# A nanobody against a phage gp6-like head-tail connector protein

The surface this nanobody covers, on the phage gp6-like head-tail connector protein from Aquitalea, is built mostly from helices and an adjoining loop. It mixes aromatic and aliphatic side chains with glutamines and a few charges.

Target sequence: MAAILMLDEIKQQCRIEPDQTEEDDLLQQMEAAAVRACEDKIGGPLLHTPRQLVLSRWPLQGFLLLPTPNAFQVDRVEILQQGVMQEWTSWSARAEPESNALYLYCRQAWPLVDQDSDAIRIRYQAGLAASGEGVPEAVRQWLRFRVATYYQYREQFVSGNVANLGTALVDSLLHAYQFQEVVL

Starting nanobody: QVQLQESGGGLVQPGGSLTLSCAASGYTFSKYAMGWFRQAPGKENEGVAAILSNGSSTTYADSVKGRFTISRDNAKDTVYLRMNSLKPEDTAIYYCASLELIEGGDFKVKYWGQGTQVTVSS

In silico complex, binder last:
Amino acid sequence: MAAILMLDEIKQQCRIEPDQTEEDDLLQQMEAAAVRACEDKIGGPLLHTPRQLVLSRWPLQGFLLLPTPNAFQVDRVEILQQGVMQEWTSWSARAEPESNALYLYCRQAWPLVDQDSDAIRIRYQAGLAASGEGVPEAVRQWLRFRVATYYQYREQFVSGNVANLGTALVDSLLHAYQFQEVVL
Amino acid sequence: QVQLQESGGGLVQPGGSLTLSCAASGYTFSKYAMGWFRQAPGKENEGVAAILSNGSSTTYADSVKGRFTISRDNAKDTVYLRMNSLKPEDTAIYYCASLELIEGGDFKVKYWGQGTQVTVSS
């Protein structure tokens, strides 16, 4: 898995001399843990990642929200008809950047599908960037702070709930990359 | 008992500078991360900046990044917020806070300061 933060920038954040390499493996493990925590908080991947959604039926309305924040492209839609899985192309996809959502629309009507738990397969892409350098600076700042936190406090933790103002200060950097509710 | 006491607030013209100080007592200051928060009239409390216990790492809200600097002096049990290029939007009551690390790497506020008013008048 390609790292998002470069080792040199982690060392700068933690005030570790660039030529000290004794903790490099530990720092990379902390970076991986920070990335995982970030992805859990956002609800989606930081790097472009293929995803698949499987449905048994279409929604009643003429649109479908893909379930991953920062989805940005639908690659392929397949439907089961008369026992044969086949590509269906009479759709369009539209991103809504302010909510970080991607919607699939039928151009006319949803096609009929067989009764099956896997009647519909949608392949799509989600993520914030193609590479670690492209990850937004707010997210990179969040990651740097989290790695420094792991490094500084690697032997001391206390139990507690995560919902509080201290968490909100740091996590506000991620807010722009989560699903947003739209109030009409 | 535990006290966090802010000072250095006041009235300043747009483009001006202020430095807030927060003196801590009654606990082991050097073991805790510190944060600055602010609350503008009619708005919810928001985080401004945070600094880890040894001073090595800081983070800032996007709205203040590049203009504000958080620092700490563990020998004096004091955290600072240097505010440059102040805007009317920075008008708020500023609070320092002691942050306690919880499992998983998140923070919660353990102790709040009393608050100090900063007013940026056009």

Numbering runs sequentially along each chain, rather than by an antibody scheme. Every structure and outcome here is a computed prediction, and none comes from experiment. Each design makes substitutions in the incumbent, the best nanobody so far, and is compared with it.

## 1. Ser57 to Tyr

Replacing Ser57 with Tyr in CDR2 gives a poorer predicted binder. The serine hydrogen-bonds to the backbone of target Gln13 and lies against that residue and Phe145. The variant cannot be placed reliably, perhaps because a phenol ring is too large for this recess. Ser57 stays.

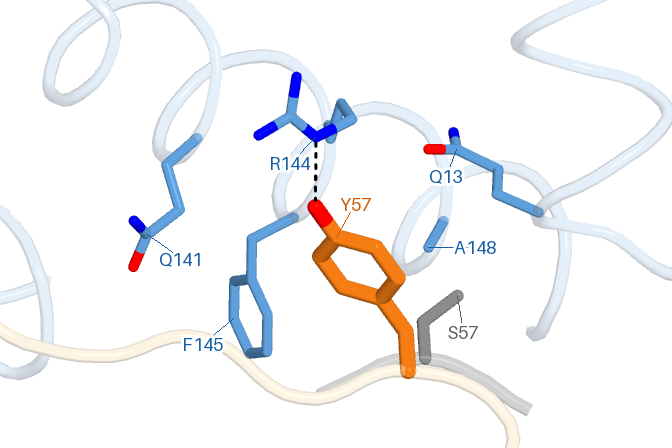
Ser57 to Tyr near target Gln13 and Phe145, with the old side chain gray, the new one orange and target residues blue. Only one of the repeated predictions is pictured each time, with dashes for its possible hydrogen bonds; the text follows the consensus of the predictions, so the two can differ.

## 2. Leu99 to Lys, Val109 to Ala

With Leu99 to Lys and Val109 to Ala, both in CDR3, predicted binding is reduced. Leu99 only grazes target Gly166, while Val109 rests on target Leu165. No dependable pose emerges. Adding charge beside a nonpolar patch or trimming a packing side chain could each be responsible, and neither change is kept.

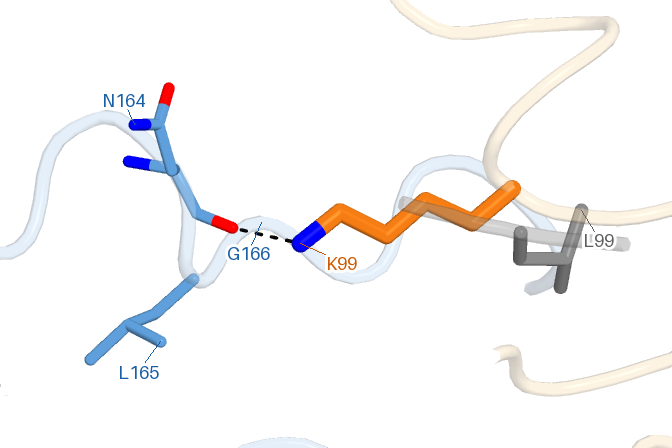
Leu99 to Lys beside target Asn164, Leu165 and Gly166.

## 3. Thr58 to Val

Thr58 to Val in CDR2 leaves predicted binding essentially unchanged. Either side chain only brushes target Gln13 and Phe145, so swapping a hydroxyl for a methyl seems to matter little here. The incumbent stands.

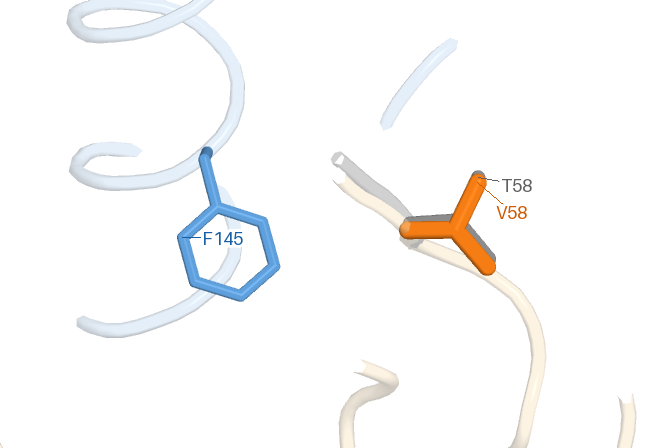
Thr58 to Val near target Phe145.

## 4. Ala50 to Gly, Ser53 to Trp

The CDR2 pair Ala50 to Gly and Ser53 to Trp underperforms in silico. Ala50 touches target Leu169, and Ser53 hydrogen-bonds to target Gln152 and Tyr153. Glycine removes a methyl group and tryptophan replaces a small hydroxyl with a broad ring, but the variant's placement is too uncertain to show which matters. Both are dropped.

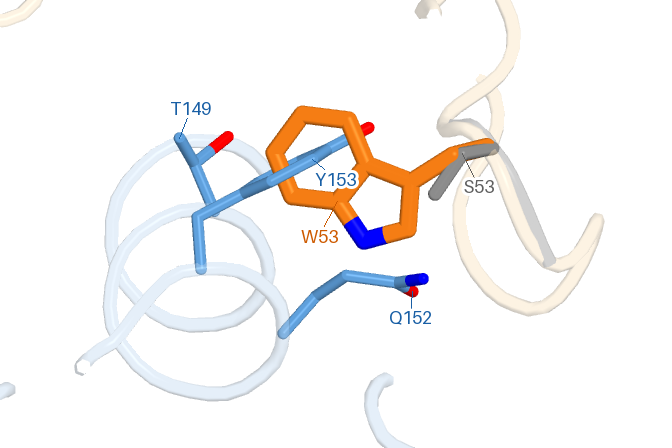
Ser53 to Trp, laid onto the earlier design's pose, with target Thr149, Gln152 and Tyr153.

## 5. Ser53 to Tyr, Thr58 to Asp

Combining Ser53 to Tyr with Thr58 to Asp is expected to hurt. Tyrosine's hydroxyl sits much farther out than serine's and probably cannot reproduce its bonds to target Gln152 and Tyr153, while aspartate brings charge to the edge of target Phe145. Without a trustworthy pose, either could be the cause. The starting design remains the incumbent.

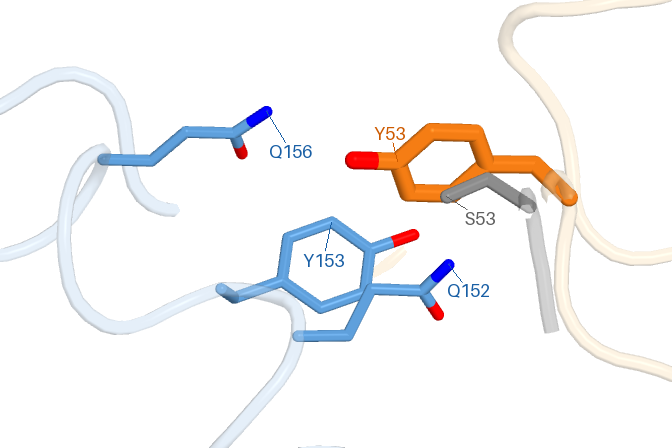
Ser53 to Tyr beside target Gln152, Tyr153 and Gln156.

## 6. Leu99 to Tyr, Leu101 to Asn

When CDR3 takes Leu99 to Tyr and Leu101 to Asn, the modelled interface deteriorates. Leu99 is peripheral, but Leu101 nestles among target Thr149, Tyr153 and Phe157. An amide should suit that largely nonpolar pocket poorly, although the variant has no reliable pose and the tyrosine may contribute. Both leucines stay.

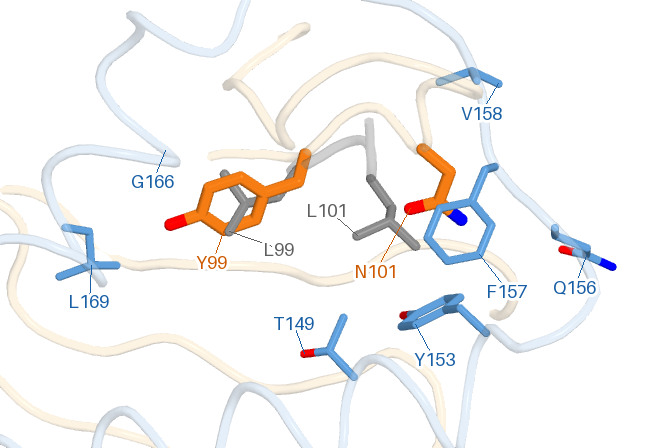
Leu101 to Asn and Leu99 to Tyr, laid onto the earlier design's pose, with target Tyr153, Phe157 and Gly166.

## 7. Ser57 to Thr, Thr58 to Ser, Thr59 to Val, Leu101 to Val

The design carrying Ser57 to Thr, Thr58 to Ser, Thr59 to Val and Leu101 to Val is a better predicted binder. Val59 gives up threonine's hydrogen bond to target Gln141, keeps Phe145 and reaches Val170 and Leu173, joining a hydrophobic patch. The backbone of binder Ser58 now bonds to Gln141, and Thr57 adds contact with target Ala148.

In CDR3, Val101 occupies the same pocket as leucine and gains a main-chain hydrogen bond with target Val158. Framework Lys65 loses its salt bridge to target Glu137, but also its proximity to the like-charged Arg144. The gain cannot be assigned to one substitution from this design, and all four enter the new incumbent.

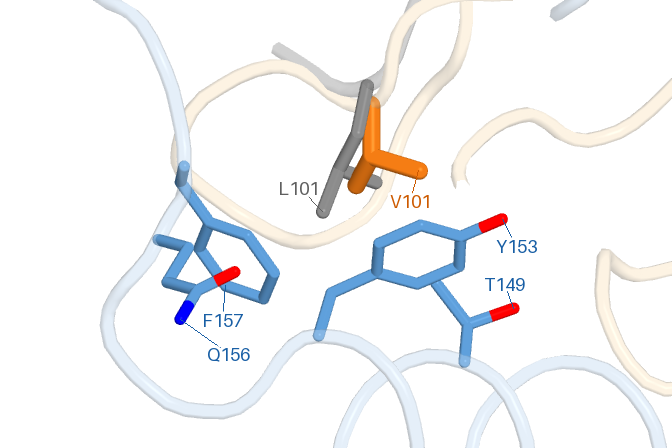
Leu101 to Val among target Thr149, Tyr153 and Phe157.

## 8. Ser53 to Leu, Thr57 to Val

Ser53 to Leu with Thr57 to Val performs about as well as the incumbent in silico. Leu53 trades hydrogen bonds with target Gln152 and Tyr153 for packing against them. Val57 still touches target Gln13 and Phe145 but loses the bond to Gln13 and the contact with Ala148. Those polar bonds appear dispensable in this combination, though neither substitution is adopted.

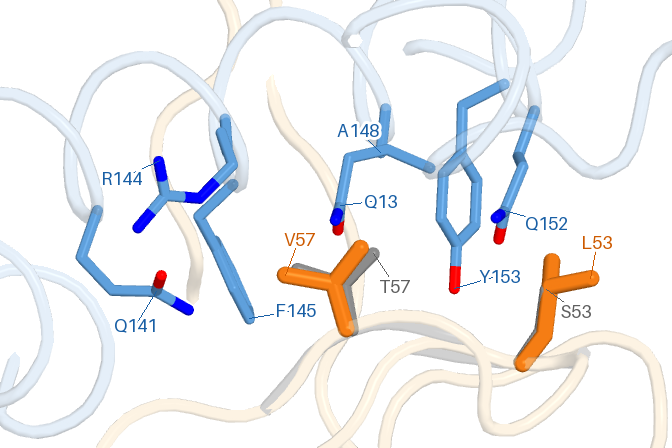
Thr57 to Val and Ser53 to Leu, with target Gln13, Phe145, Gln152 and Tyr153.

## 9. Ser56 to Thr, Leu99 to Arg, Gly104 to Ala, Phe107 to Met

Together, Ser56 to Thr, Leu99 to Arg, Gly104 to Ala and Phe107 to Met sharply reduce predicted binding. In the incumbent, Ser56 bonds to target Gln13 and Gln152, the Gly104 backbone bonds to target Arg146, and Phe107 sits among target Phe145, Thr149, Gly166 and Val170. Leu99 hardly makes contact.

The variant finds no convincing pose. Losing a well-enclosed ring is a plausible cause, but so is restricting the glycine's backbone or adding arginine's charge. All four are discarded.

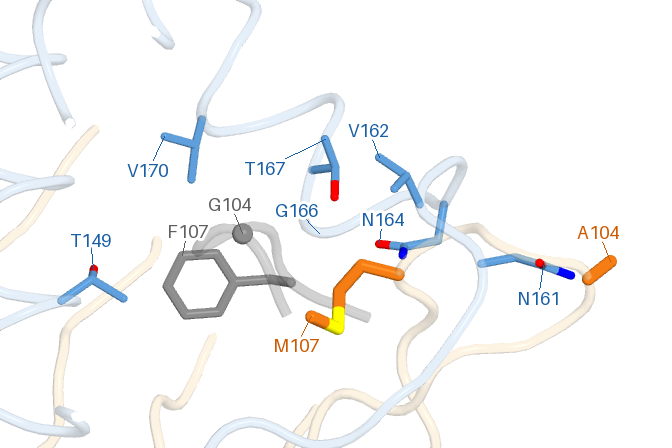
Phe107 to Met and Gly104 to Ala, laid onto the earlier design's pose, with target Thr149, Asn164, Gly166 and Val170.

## 10. Lys108 to Gln

Predicted binding holds steady with Lys108 to Gln in CDR3. Glutamine leans on target Asn164 just as lysine does, suggesting that the positive charge contributes little. A few CDR2 contacts lapse without evident cost, and Lys108 is retained.

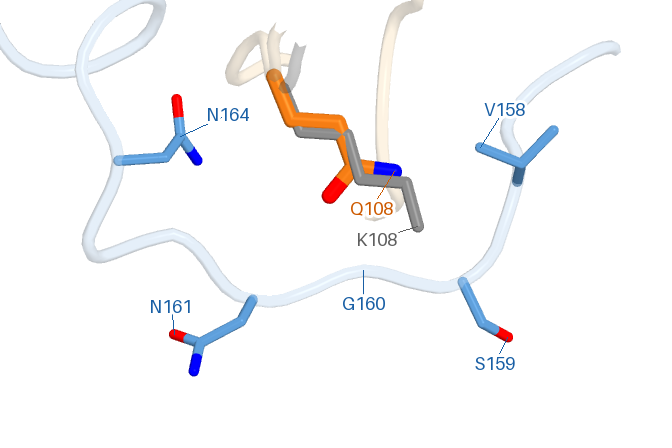
Lys108 to Gln beside the target loop from Val158 to Asn164.

## 11. Ser58 to Leu

Ser58 to Leu outperforms the incumbent in silico. Both residues bond to target Gln141 through their backbone, and leucine adds no clear packing, so local contacts do not explain the gain. Nearby, CDR2 rearranges: Leu52 shifts from target Gln152 to Tyr153, and Ser56 bonds to target Arg15 instead of Gln152. Leucine may act through the loop's conformation, and it is carried forward.

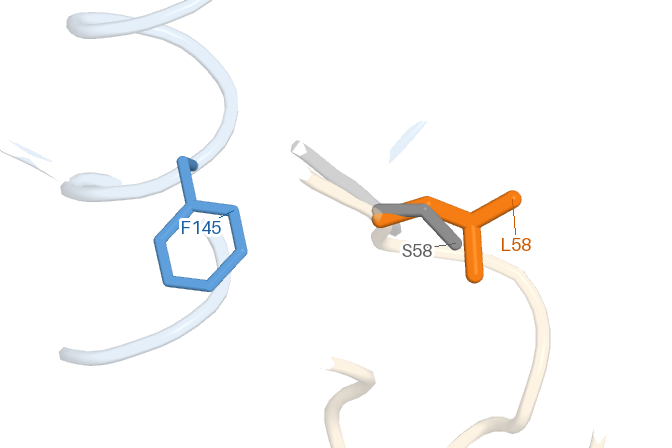
Ser58 to Leu near target Phe145.

## 12. Val59 to Thr

Changing Val59 back to Thr makes a much poorer predicted binder. Valine contacts target Phe145, Leu169, Val170 and Leu173, whereas threonine keeps only Phe145. The two side chains are nearly the same shape, so the likely cause is a hydroxyl where the patch favors a methyl. This also suggests that Val59 contributed to the gain in design 7. It stays.

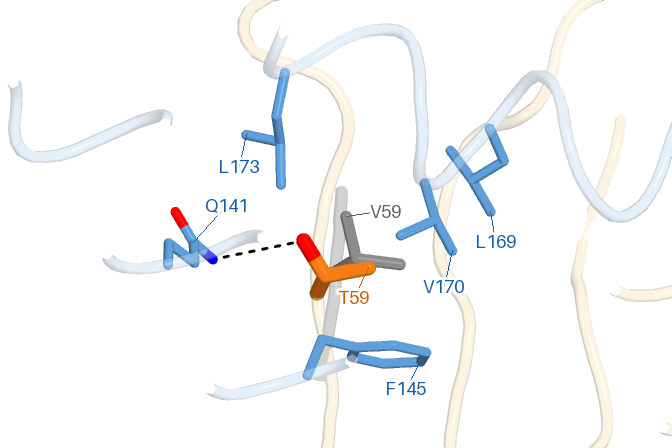
Val59 to Thr among target Phe145, Leu169, Val170 and Leu173.

## 13. Thr57 to Ser, Lys108 to Gln

Thr57 to Ser with Lys108 to Gln makes no appreciable difference to predicted binding. Serine keeps the hydrogen bond to target Gln13 and the contact with Phe145, losing Ala148. Gln108, like the lysine, only skims the target loop around Ser159 and Asn164. The incumbent is unchanged.

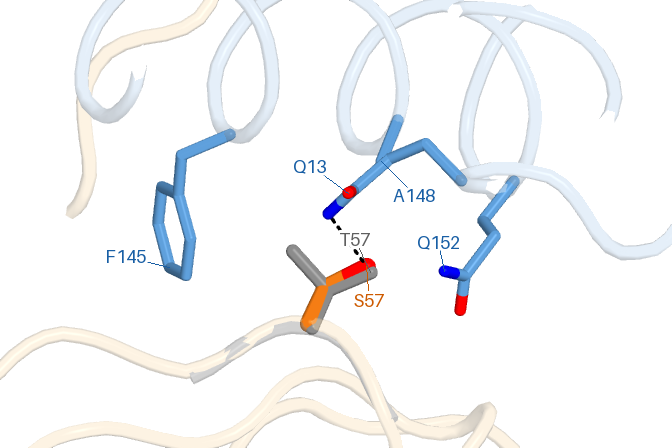
Thr57 to Ser near target Gln13, Phe145 and Ala148.

## 14. Ala50 to Leu, Thr57 to Ser

With Ala50 to Leu and Thr57 to Ser, predicted binding is improved. In the incumbent, Ala50 scarcely reaches target Phe145 and Leu169, while leucine extends far enough to press against Phe145 and Gly166. Ser57 loses target Ala148 but adds a bond to the Gln13 backbone, and the main chain of CDR1 Lys31 picks up target Gln156.

Because Ser57 brought no gain in design 13, leucine filling a nonpolar gap is the likelier explanation, though it is not tested alone. Both substitutions join the incumbent.

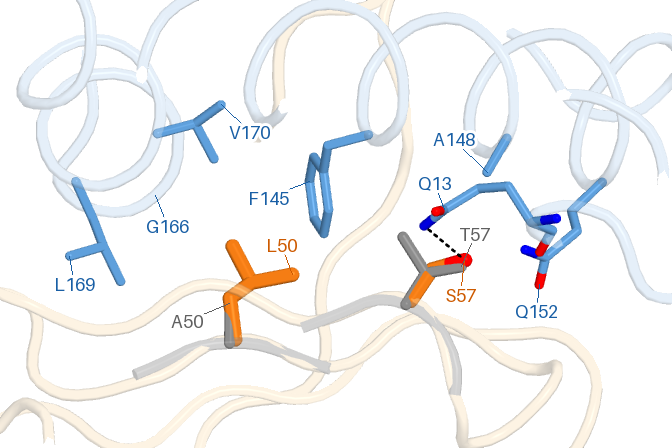
Thr57 to Ser and Ala50 to Leu, with target Gln13, Phe145, Gly166 and Leu169.

## 15. Val101 to Phe

The modelled interface deteriorates markedly with Val101 to Phe. The ring keeps valine's contacts with target Thr149, Tyr153 and Phe157, preserves the main-chain bond to Val158, and even adds Tyr150. However, binder Leu52 and Asn54 lose contacts with target Gln152. The ring may overfill the pocket and displace CDR2, so touching more of the target need not mean fitting it better. Val101 remains.

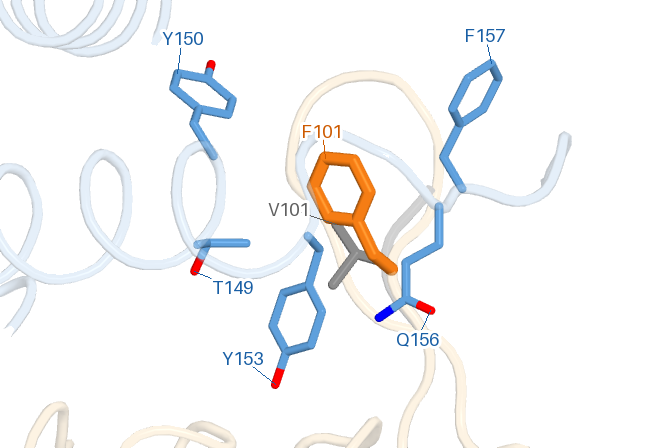
Val101 to Phe among target Thr149, Tyr150, Tyr153 and Phe157.

## 16. Lys31 to Leu, Asn54 to Asp, Leu58 to Thr, Val101 to Leu

The combination of Lys31 to Leu, Asn54 to Asp, Leu58 to Thr and Val101 to Leu underperforms badly in silico. Leu31 loses the backbone bond to target Gln156. Asp54 holds target Gln152 but lets go of Arg15, despite its complementary charge. Thr58 and Leu101 make the same contacts as the residues they replace, while binder Phe107 slips off target Val170. The loss cannot be pinned on one substitution, and none is kept.

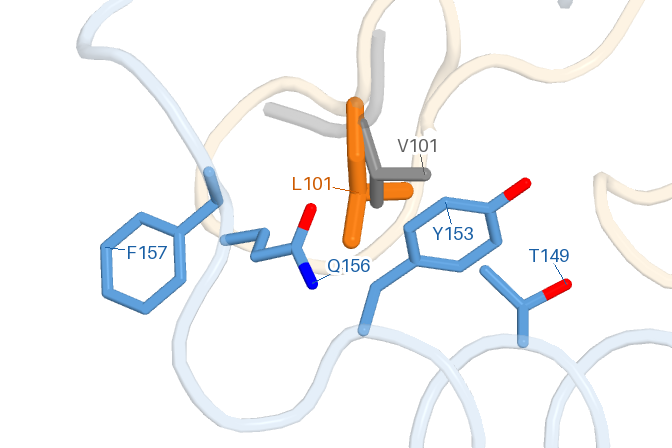
Val101 to Leu among target Thr149, Tyr153 and Phe157.

## 17. Ser53 to Phe, Phe107 to Leu

Ser53 to Phe with Phe107 to Leu is expected to hurt. Phe53 retains the backbone bonds to target Gln152 and Tyr153 but lacks serine's side-chain bond to Tyr153. Leu107 still meets target Phe145 but no longer packs against Thr149, Gly166 or Val170. An underfilled site is a reasonable inference, although the ring at binder position 53 may share responsibility. The incumbent stands.

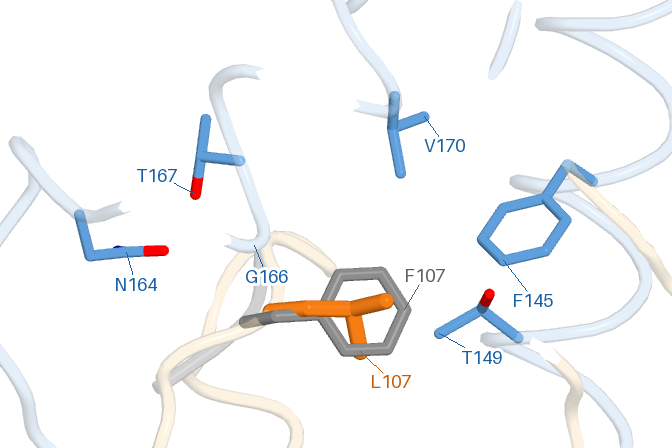
Phe107 to Leu among target Phe145, Thr149, Gly166 and Val170.

## What this target wants from a binder

The best nanobody is design 14, a far better predicted binder than the start, with a confidently modelled interface. It differs by Ala50 to Leu, Thr58 to Leu, Thr59 to Val and Leu101 to Val, with position 57 back at serine.

Final nanobody: QVQLQESGGGLVQPGGSLTLSCAASGYTFSKYAMGWFRQAPGKENEGVALILSNGSSLVYADSVKGRFTISRDNAKDTVYLRMNSLKPEDTAIYYCASLEVIEGGDFKVKYWGQGTQVTVSS

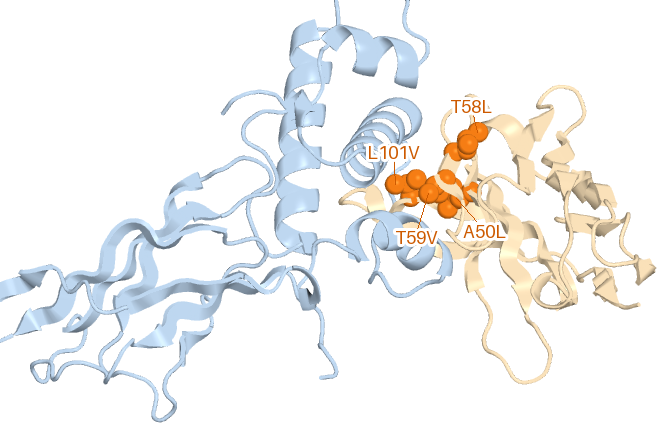
The final complex, with the target pale blue, the binder pale orange and side chains that differ from the start as orange spheres.

The predictions favor nonpolar side chains gathered around target Phe145 and the patch from Leu165 to Leu173. Binder Val59 has the most direct support, since a hydroxyl there is very costly. Leu50, Leu52 and Phe107 complete the cluster, and framework Phe37 and Trp112 cover target Leu165. Binder position 101 suits a compact aliphatic residue against target Tyr153 and Phe157. Leucine is favored over serine at binder position 58, for reasons the contacts leave unclear.

Polar contacts surround this core. CDR2 hydrogen-bonds to target Gln13, Arg15, Gln152 and Tyr153, the CDR3 main chain pairs with target Val158, and binder Asp106 forms salt bridges with target Lys41 and Arg146, although it is never varied. Binder position 57 accommodates small residues, and position 108 takes lysine or glutamine.

The predictions argue against tyrosine at binder position 57, threonine at 59 and phenylalanine at 101. Aromatics at 53 and replacements for Leu99 or Phe107 also appear only in poorer predicted binders, but always alongside other substitutions, so the case against them is less certain.